# Designing a minibinder for a Chelativorans response regulator

The target is a response regulator from Chelativorans, possibly a single domain of it.

Target sequence: MNQVLVVADSPILRIVVARTLERIYLKPIPVRPDVAVTTLASRRPSTVIFDAATDDEFLDPLLAELSRLRRGSQEVLPRVLMIEEPDQEDLKPGFAGLVDARIAKPITPDTLQPVIERLIGR

Starting binder: NNDEDFKNQKAKMTNEIIKLVIDVLGDKAKELKYLPFTKEEAKELYDELEETYISATKYLKVFSGNKELLKEAKEVFKEVKKEYEKIQN

In silico complex, binder last:
């Protein structure tokens, strides 16, 4: 079963993403940012979806761990989807190549689903 | 009017999101009613659902103002609270 880590401080955003994933038979692992790195390590999801509005205190370690994992993978996994504000600033240098797909807020299951499907090759 | 069209589209998207939240809250009220929860498990779920409810009503007021959906969200969260309290008592 394809597990997808969903990192967002917003409970509404976690719900929207989780319901979208369930519609396409993926298993969402919705978490607050403060447990994202530990959950990434223990659950080993094939995809990570994160909210770029996440505080840098939690976002920077998450991106660093994702970068480390992708360097060690024969496939470039986990796949990474960034949810961004409409006026989102670029990520810090070194992380821009980490993001495989982006979607701007506001999102609904209908707008998010095709982006996820393209990301995972369906 | 581009500004009015943008606001209408955002309100429409907001309403869709809130309807989804209402559906989730209703599903969780049923889970609390029919599935075996410990008091601790129920509290963890309830705290998350309360945060969700508060966020949803704020989001709805800011981006849509749909009073019918606000009323519906309040009613479904009342059911969540009722089922939670049965477990704690």

All structures and changes in binding described here are computational predictions, not experimental observations.

## T52→N + S55→A

The binder's T52 and S55, both in helix 2, rest against the target's I15 and I12, respectively. With these replacements, predicted affinity is much lower. No reliable pose emerges. Asparagine may be too polar beside I15, though either change could be responsible.

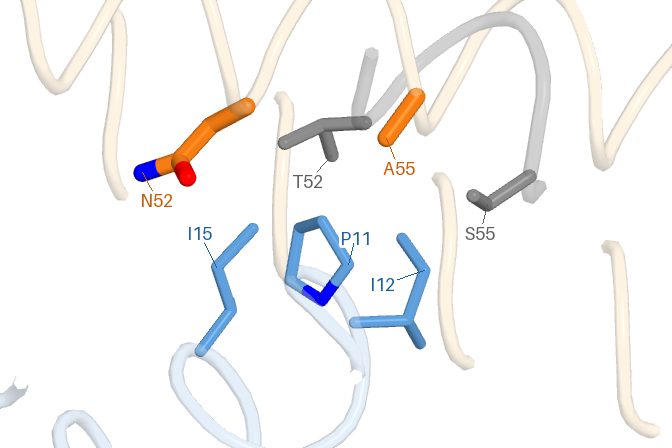
T52→N + S55→A near target P11, I12 and I15, with old side chains in gray, new ones in orange and target residues in blue. Here and below, any dashes link polar atoms that lie close in one sampled model; the text follows the consensus of the predictions, so the two can differ.

## I17→F + S55→L

I17, in helix 1, packs against target V16 and T108, while S55 meets target I12. This candidate also has much lower predicted affinity. It finds no convincing placement, perhaps because the larger side chains crowd the interface.

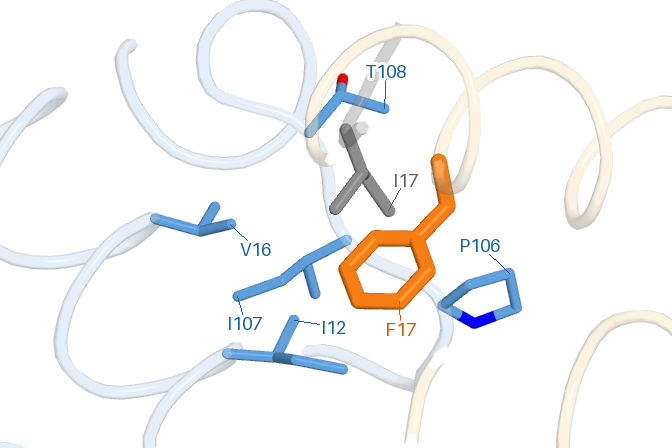
I17→F with target I12, V16, P106, I107 and T108.

## V24→Y + S55→D

V24, in helix 1, touches target I15 and R19, and S55 touches target I12. Predicted affinity is essentially unchanged, so the starting design stays. Y24 keeps only I15, and D55 grazes target P11 and I12. Both may be tolerated, or their effects may cancel.

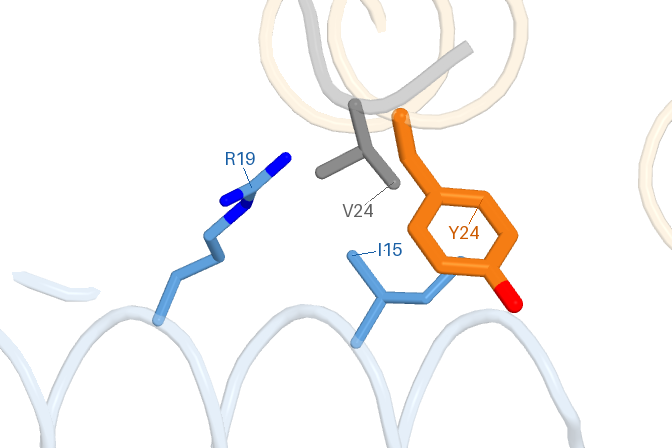
V24→Y with target I15 and R19.

## D23→Y + T52→Y + S55→F + A56→V

Binder D23 brushes target R19. In helix 2, T52 lies on target I15, S55 lies on target I12, and A56 just reaches I12. The result is much lower predicted affinity. With no trustworthy pose to inspect, excess bulk along helix 2 is only a guess.

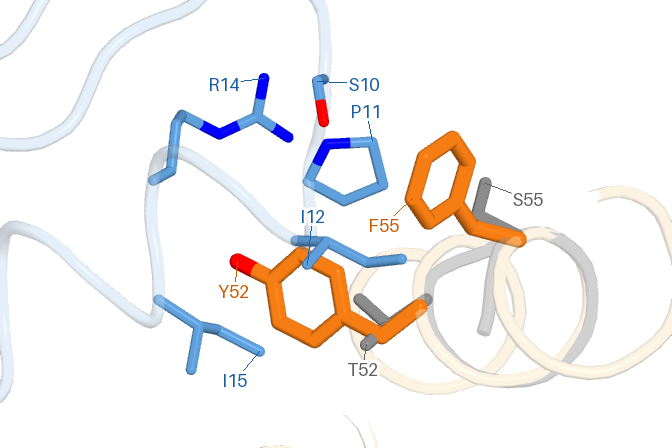
T52→Y + S55→F, laid onto the earlier design's pose, with target S10, P11, I12, R14 and I15.

## M13→V + E16→Y + V24→Q + T52→Y

M13, in helix 1, covers the target's loop residues P106 and T108, and E16 sits near the like-charged target D110. V24 contacts target I15 and R19, and T52 shares I15. Predicted affinity is lower. The pose is uncertain, but any relief of charge repulsion may be outweighed by disturbed packing.

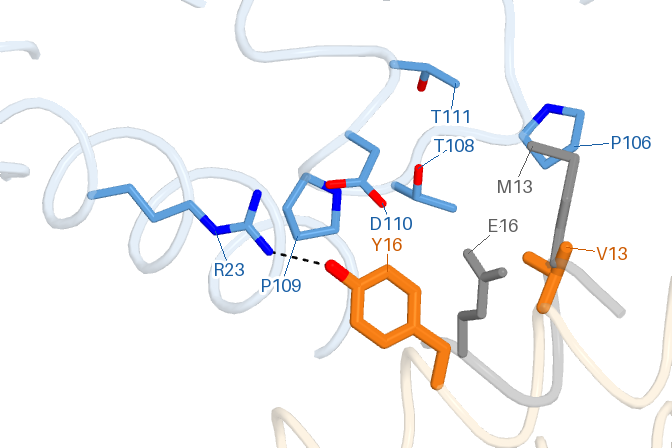
E16→Y + M13→V with target R23, P106, T108, P109, D110 and T111.

## I17→V + V24→A + S55→D + A73→L

I17 meets target V16 and T108, V24 meets target I15 and R19, and S55 meets target I12. A73, in helix 3, has no lasting target contact. This time predicted affinity is higher, and the candidate becomes the best design so far.

V17 retains V16, A24 retains I15, and D55 leans on target P11. L73 stays off the interface, and binder M13 loses target T108. These contacts do not explain the gain. Smaller side chains may seat helix 1 better, or leucine may steady the binder's fold.

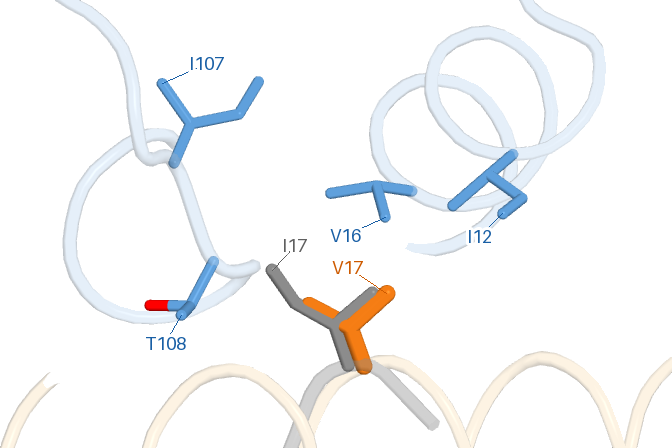
I17→V with target I12, V16, I107 and T108.

## E51→K + K67→E

E51, in helix 2, packs against target P11 and forms a salt bridge with target R32. K67, in helix 3, has no steady partner on the target. Predicted affinity is higher again, and both replacements carry forward.

K51 pairs with target D9, and binder M13 regains target T108. With both an acidic and a basic loop residue in reach, position 51 can find a partner with either charge. D9 may be the better one, although E67 could contribute indirectly.

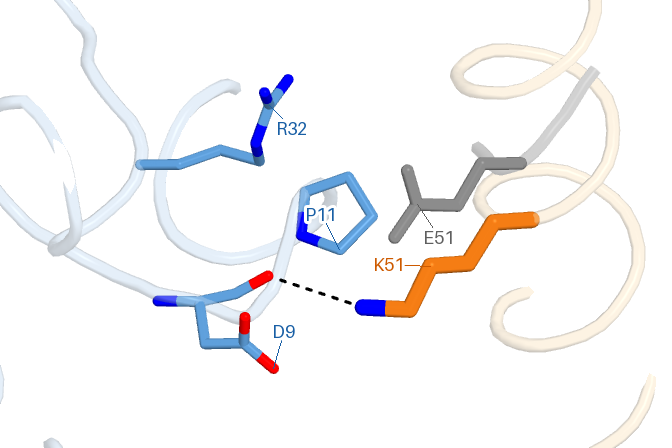
E51→K with target D9, P11 and R32.

## E16→N + L20→Y + D23→N + D55→E

In the best design so far, E16 lies near target D110, L20 packs against target V16 and P109, and D23 pairs with target R19. D55 lightly touches target P11 and I12. Together, the replacements leave predicted affinity much lower.

The binder shifts. N16 and N23 hold no steady contacts, Y20 lies on target I15 and R19, and E55 hydrogen-bonds to target S10 and the backbone of I12. Binder M13 leaves target P106 and T108 for R23, while binder V21 loses target I12. The new hydrogen bonds apparently cannot repay the lost packing and salt bridge.

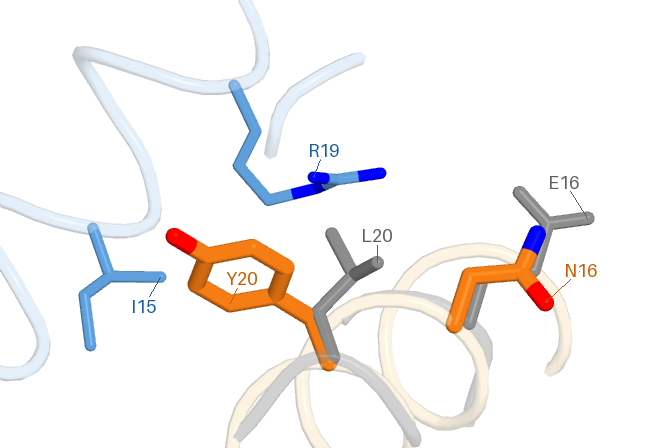
L20→Y + E16→N with target I15 and R19, the old binder laid onto the new pose.

## M13→L + A24→E

M13 spans target P106 and T108, and A24 touches target I15. Predicted affinity comes out lower. E24 keeps I15 and gains a salt bridge to target R19, but L13 only skims T108. Methionine's flexible reach may be worth more than an extra ion pair.

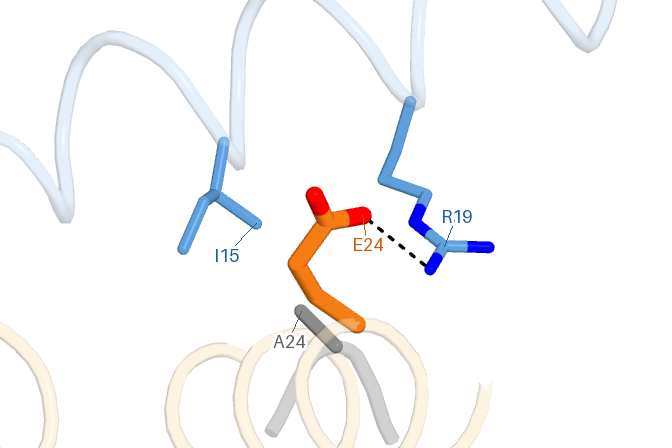
A24→E with target I15 and R19.

## E16→L + L20→Y

E16 neighbors target D110, and L20 sits against target V16 and P109. Much lower predicted affinity follows. No dependable pose is found. Tyrosine may not fit where leucine does, but both candidates with Y20 also replace E16, so the cause remains open.

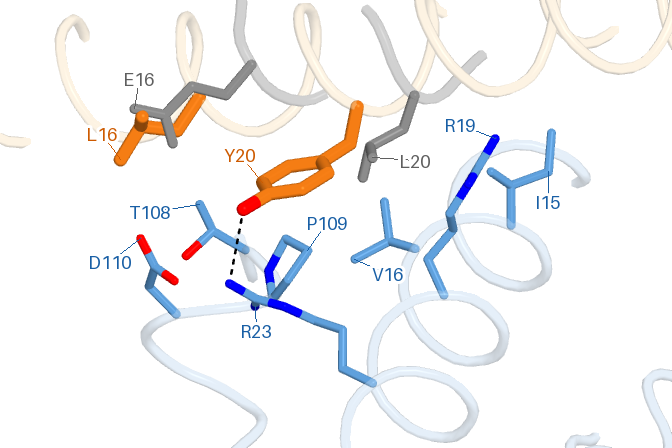
L20→Y + E16→L with target I15, V16, R19, R23, T108, P109 and D110.

## E48→S + D55→N

E48, in helix 2, makes a salt bridge with target R14, while D55 grazes target P11 and I12. Without these acids, predicted affinity is much lower. The binder has no clear placement. Serine lacks the charge and reach to pair with R14, a plausible cost, though N55 may also matter.

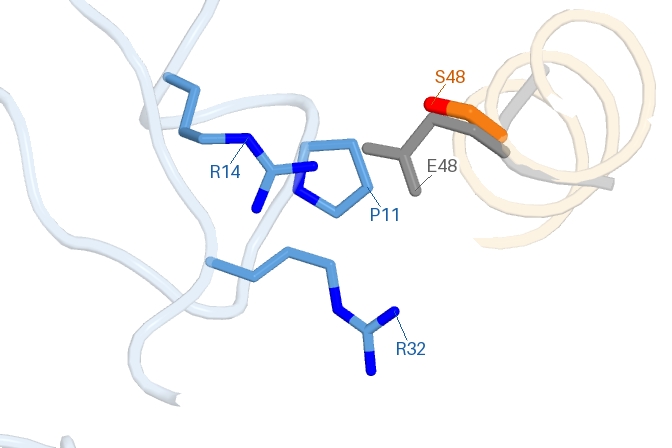
E48→S with target P11, R14 and R32.

## K51→E + D55→F

K51 pairs with target D9, and D55 sits at the edge of target P11 and I12. For this candidate, predicted affinity is much lower. E51 returns to target R32, F55 packs against P11, and binder V21 loses target I12. This fits a preference for lysine at 51, but the ring at 55 could equally be pushing the binder away.

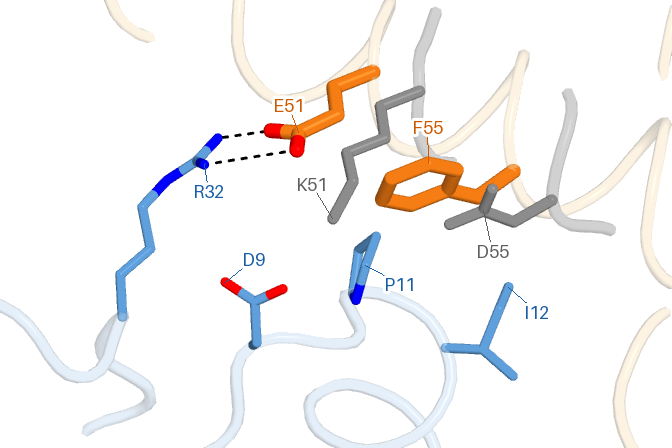
K51→E + D55→F with target D9, P11, I12 and R32.

## E16→V + A56→L

E16 lies close to target D110, and A56 only just meets target I12. Predicted affinity ends up much lower. V16 of the binder skims target T108 and P109, and L56 packs against I12. Removing a like charge and adding packing look helpful, so the contacts offer no explanation. Valine's weak helix propensity or crowding at 56 might.

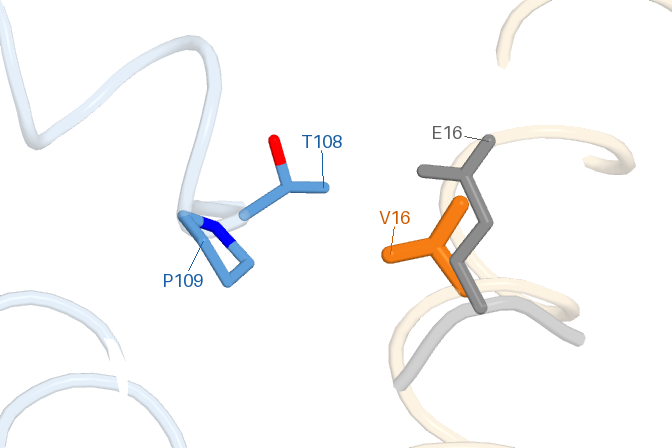
E16→V with target T108 and P109.

## L20→V + A56→Y

L20 rests on target V16 and P109, with A56 marginally touching target I12. Here too, predicted affinity is much lower. No credible pose results. Valine may fall short of leucine's partners, and tyrosine may need more room than position 56 offers.

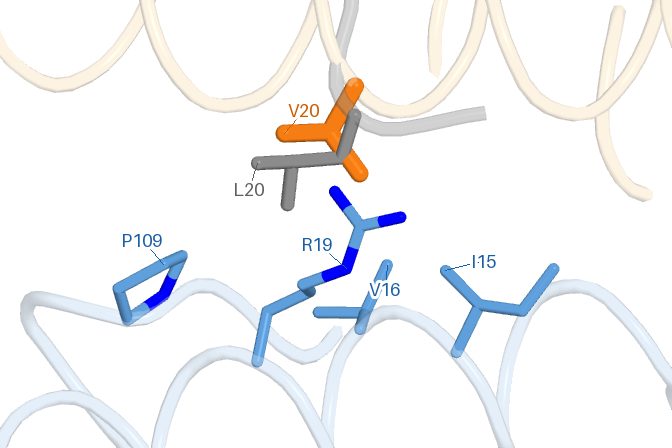
L20→V with target I15, V16, R19 and P109.

## T57→I + Y59→M

Neither helix 2 residue steadily contacts the target in the best design so far, although Y59 touched target I12 at the start. Predicted affinity is higher, and both replacements are kept.

M59 packs against I12, and binder D55 now does too. Flexible methionine may fit around the branched isoleucine better than a rigid ring. I57 stays off the target but could support the fold.

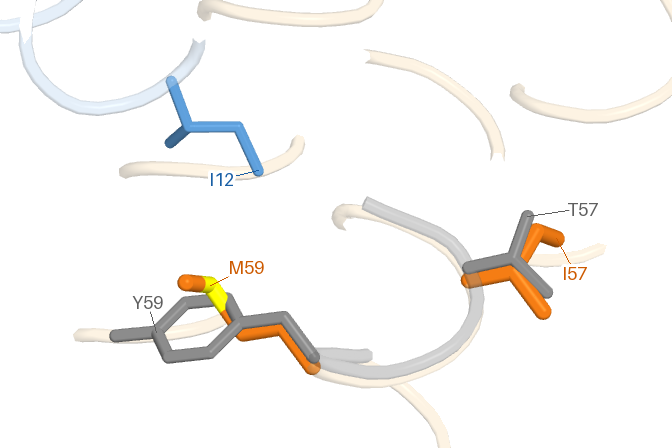
Y59→M + T57→I with target I12.

## A24→Q + A56→R

A24 contacts target I15, and A56 brushes target I12. The pair gives much lower predicted affinity. No reliable pose is obtained. Long polar side chains may suit these hydrophobic neighbors poorly. Since tyrosine at 24 appeared in a candidate with unchanged predicted affinity, arginine at 56 is the likelier suspect.

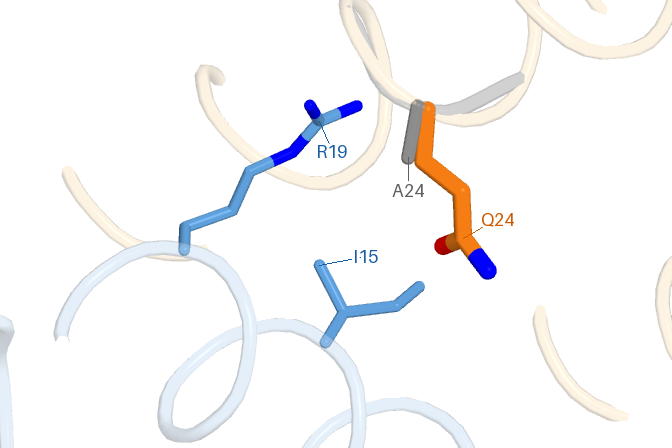
A24→Q, laid onto the earlier design's pose, with target I15 and R19.

## The final design and what the target favors

The best design overall carries I17→V + V24→A + E51→K + S55→D + T57→I + Y59→M + K67→E + A73→L. Its predicted affinity is much higher than the starting binder's, and its interface is modelled with confidence.

Final binder: NNDEDFKNQKAKMTNEVIKLVIDALGDKAKELKYLPFTKEEAKELYDELEKTYIDAIKMLKVFSGNEELLKELKEVFKEVKKEYEKIQN

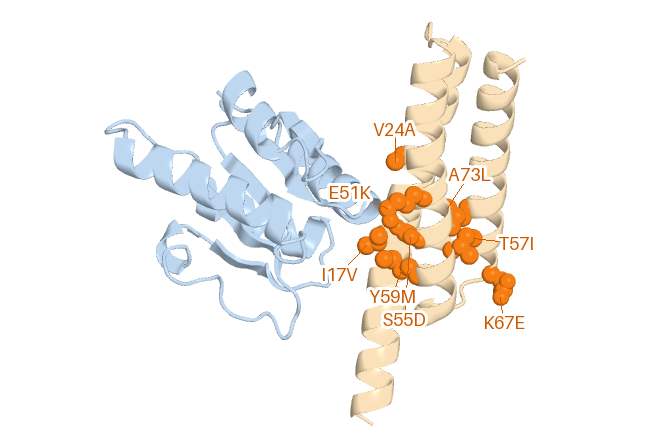
The final complex, with the target in pale blue, the binder in pale orange and side chains that differ from the start as orange spheres.

The predictions favor modest hydrophobic side chains over the target's nonpolar patch. On binder helix 1, M13 covers target P106 and T108, V17 meets V16, L20 meets V16, R19 and P109, V21 meets I12, and A24 meets I15. On helix 2, K51 and T52 pack against target P11, while D55 and M59 contact target I12.

Acidic side chains suit the flanking arginines: binder D27 pairs with target R19, and binder E48 with target R14 and R32. Lysine appears preferable at 51, although its salt bridge to target D9 is not seen in the final model.

The predictions argue against enlarging A56, placing aromatic rings at binder positions 17, 20, 52 or 55, and giving up M13 or E48. Every candidate replacing E16 also has lower predicted affinity, despite the nearby target D110. Because replacements always came in groups, these preferences are inferences rather than isolated effects.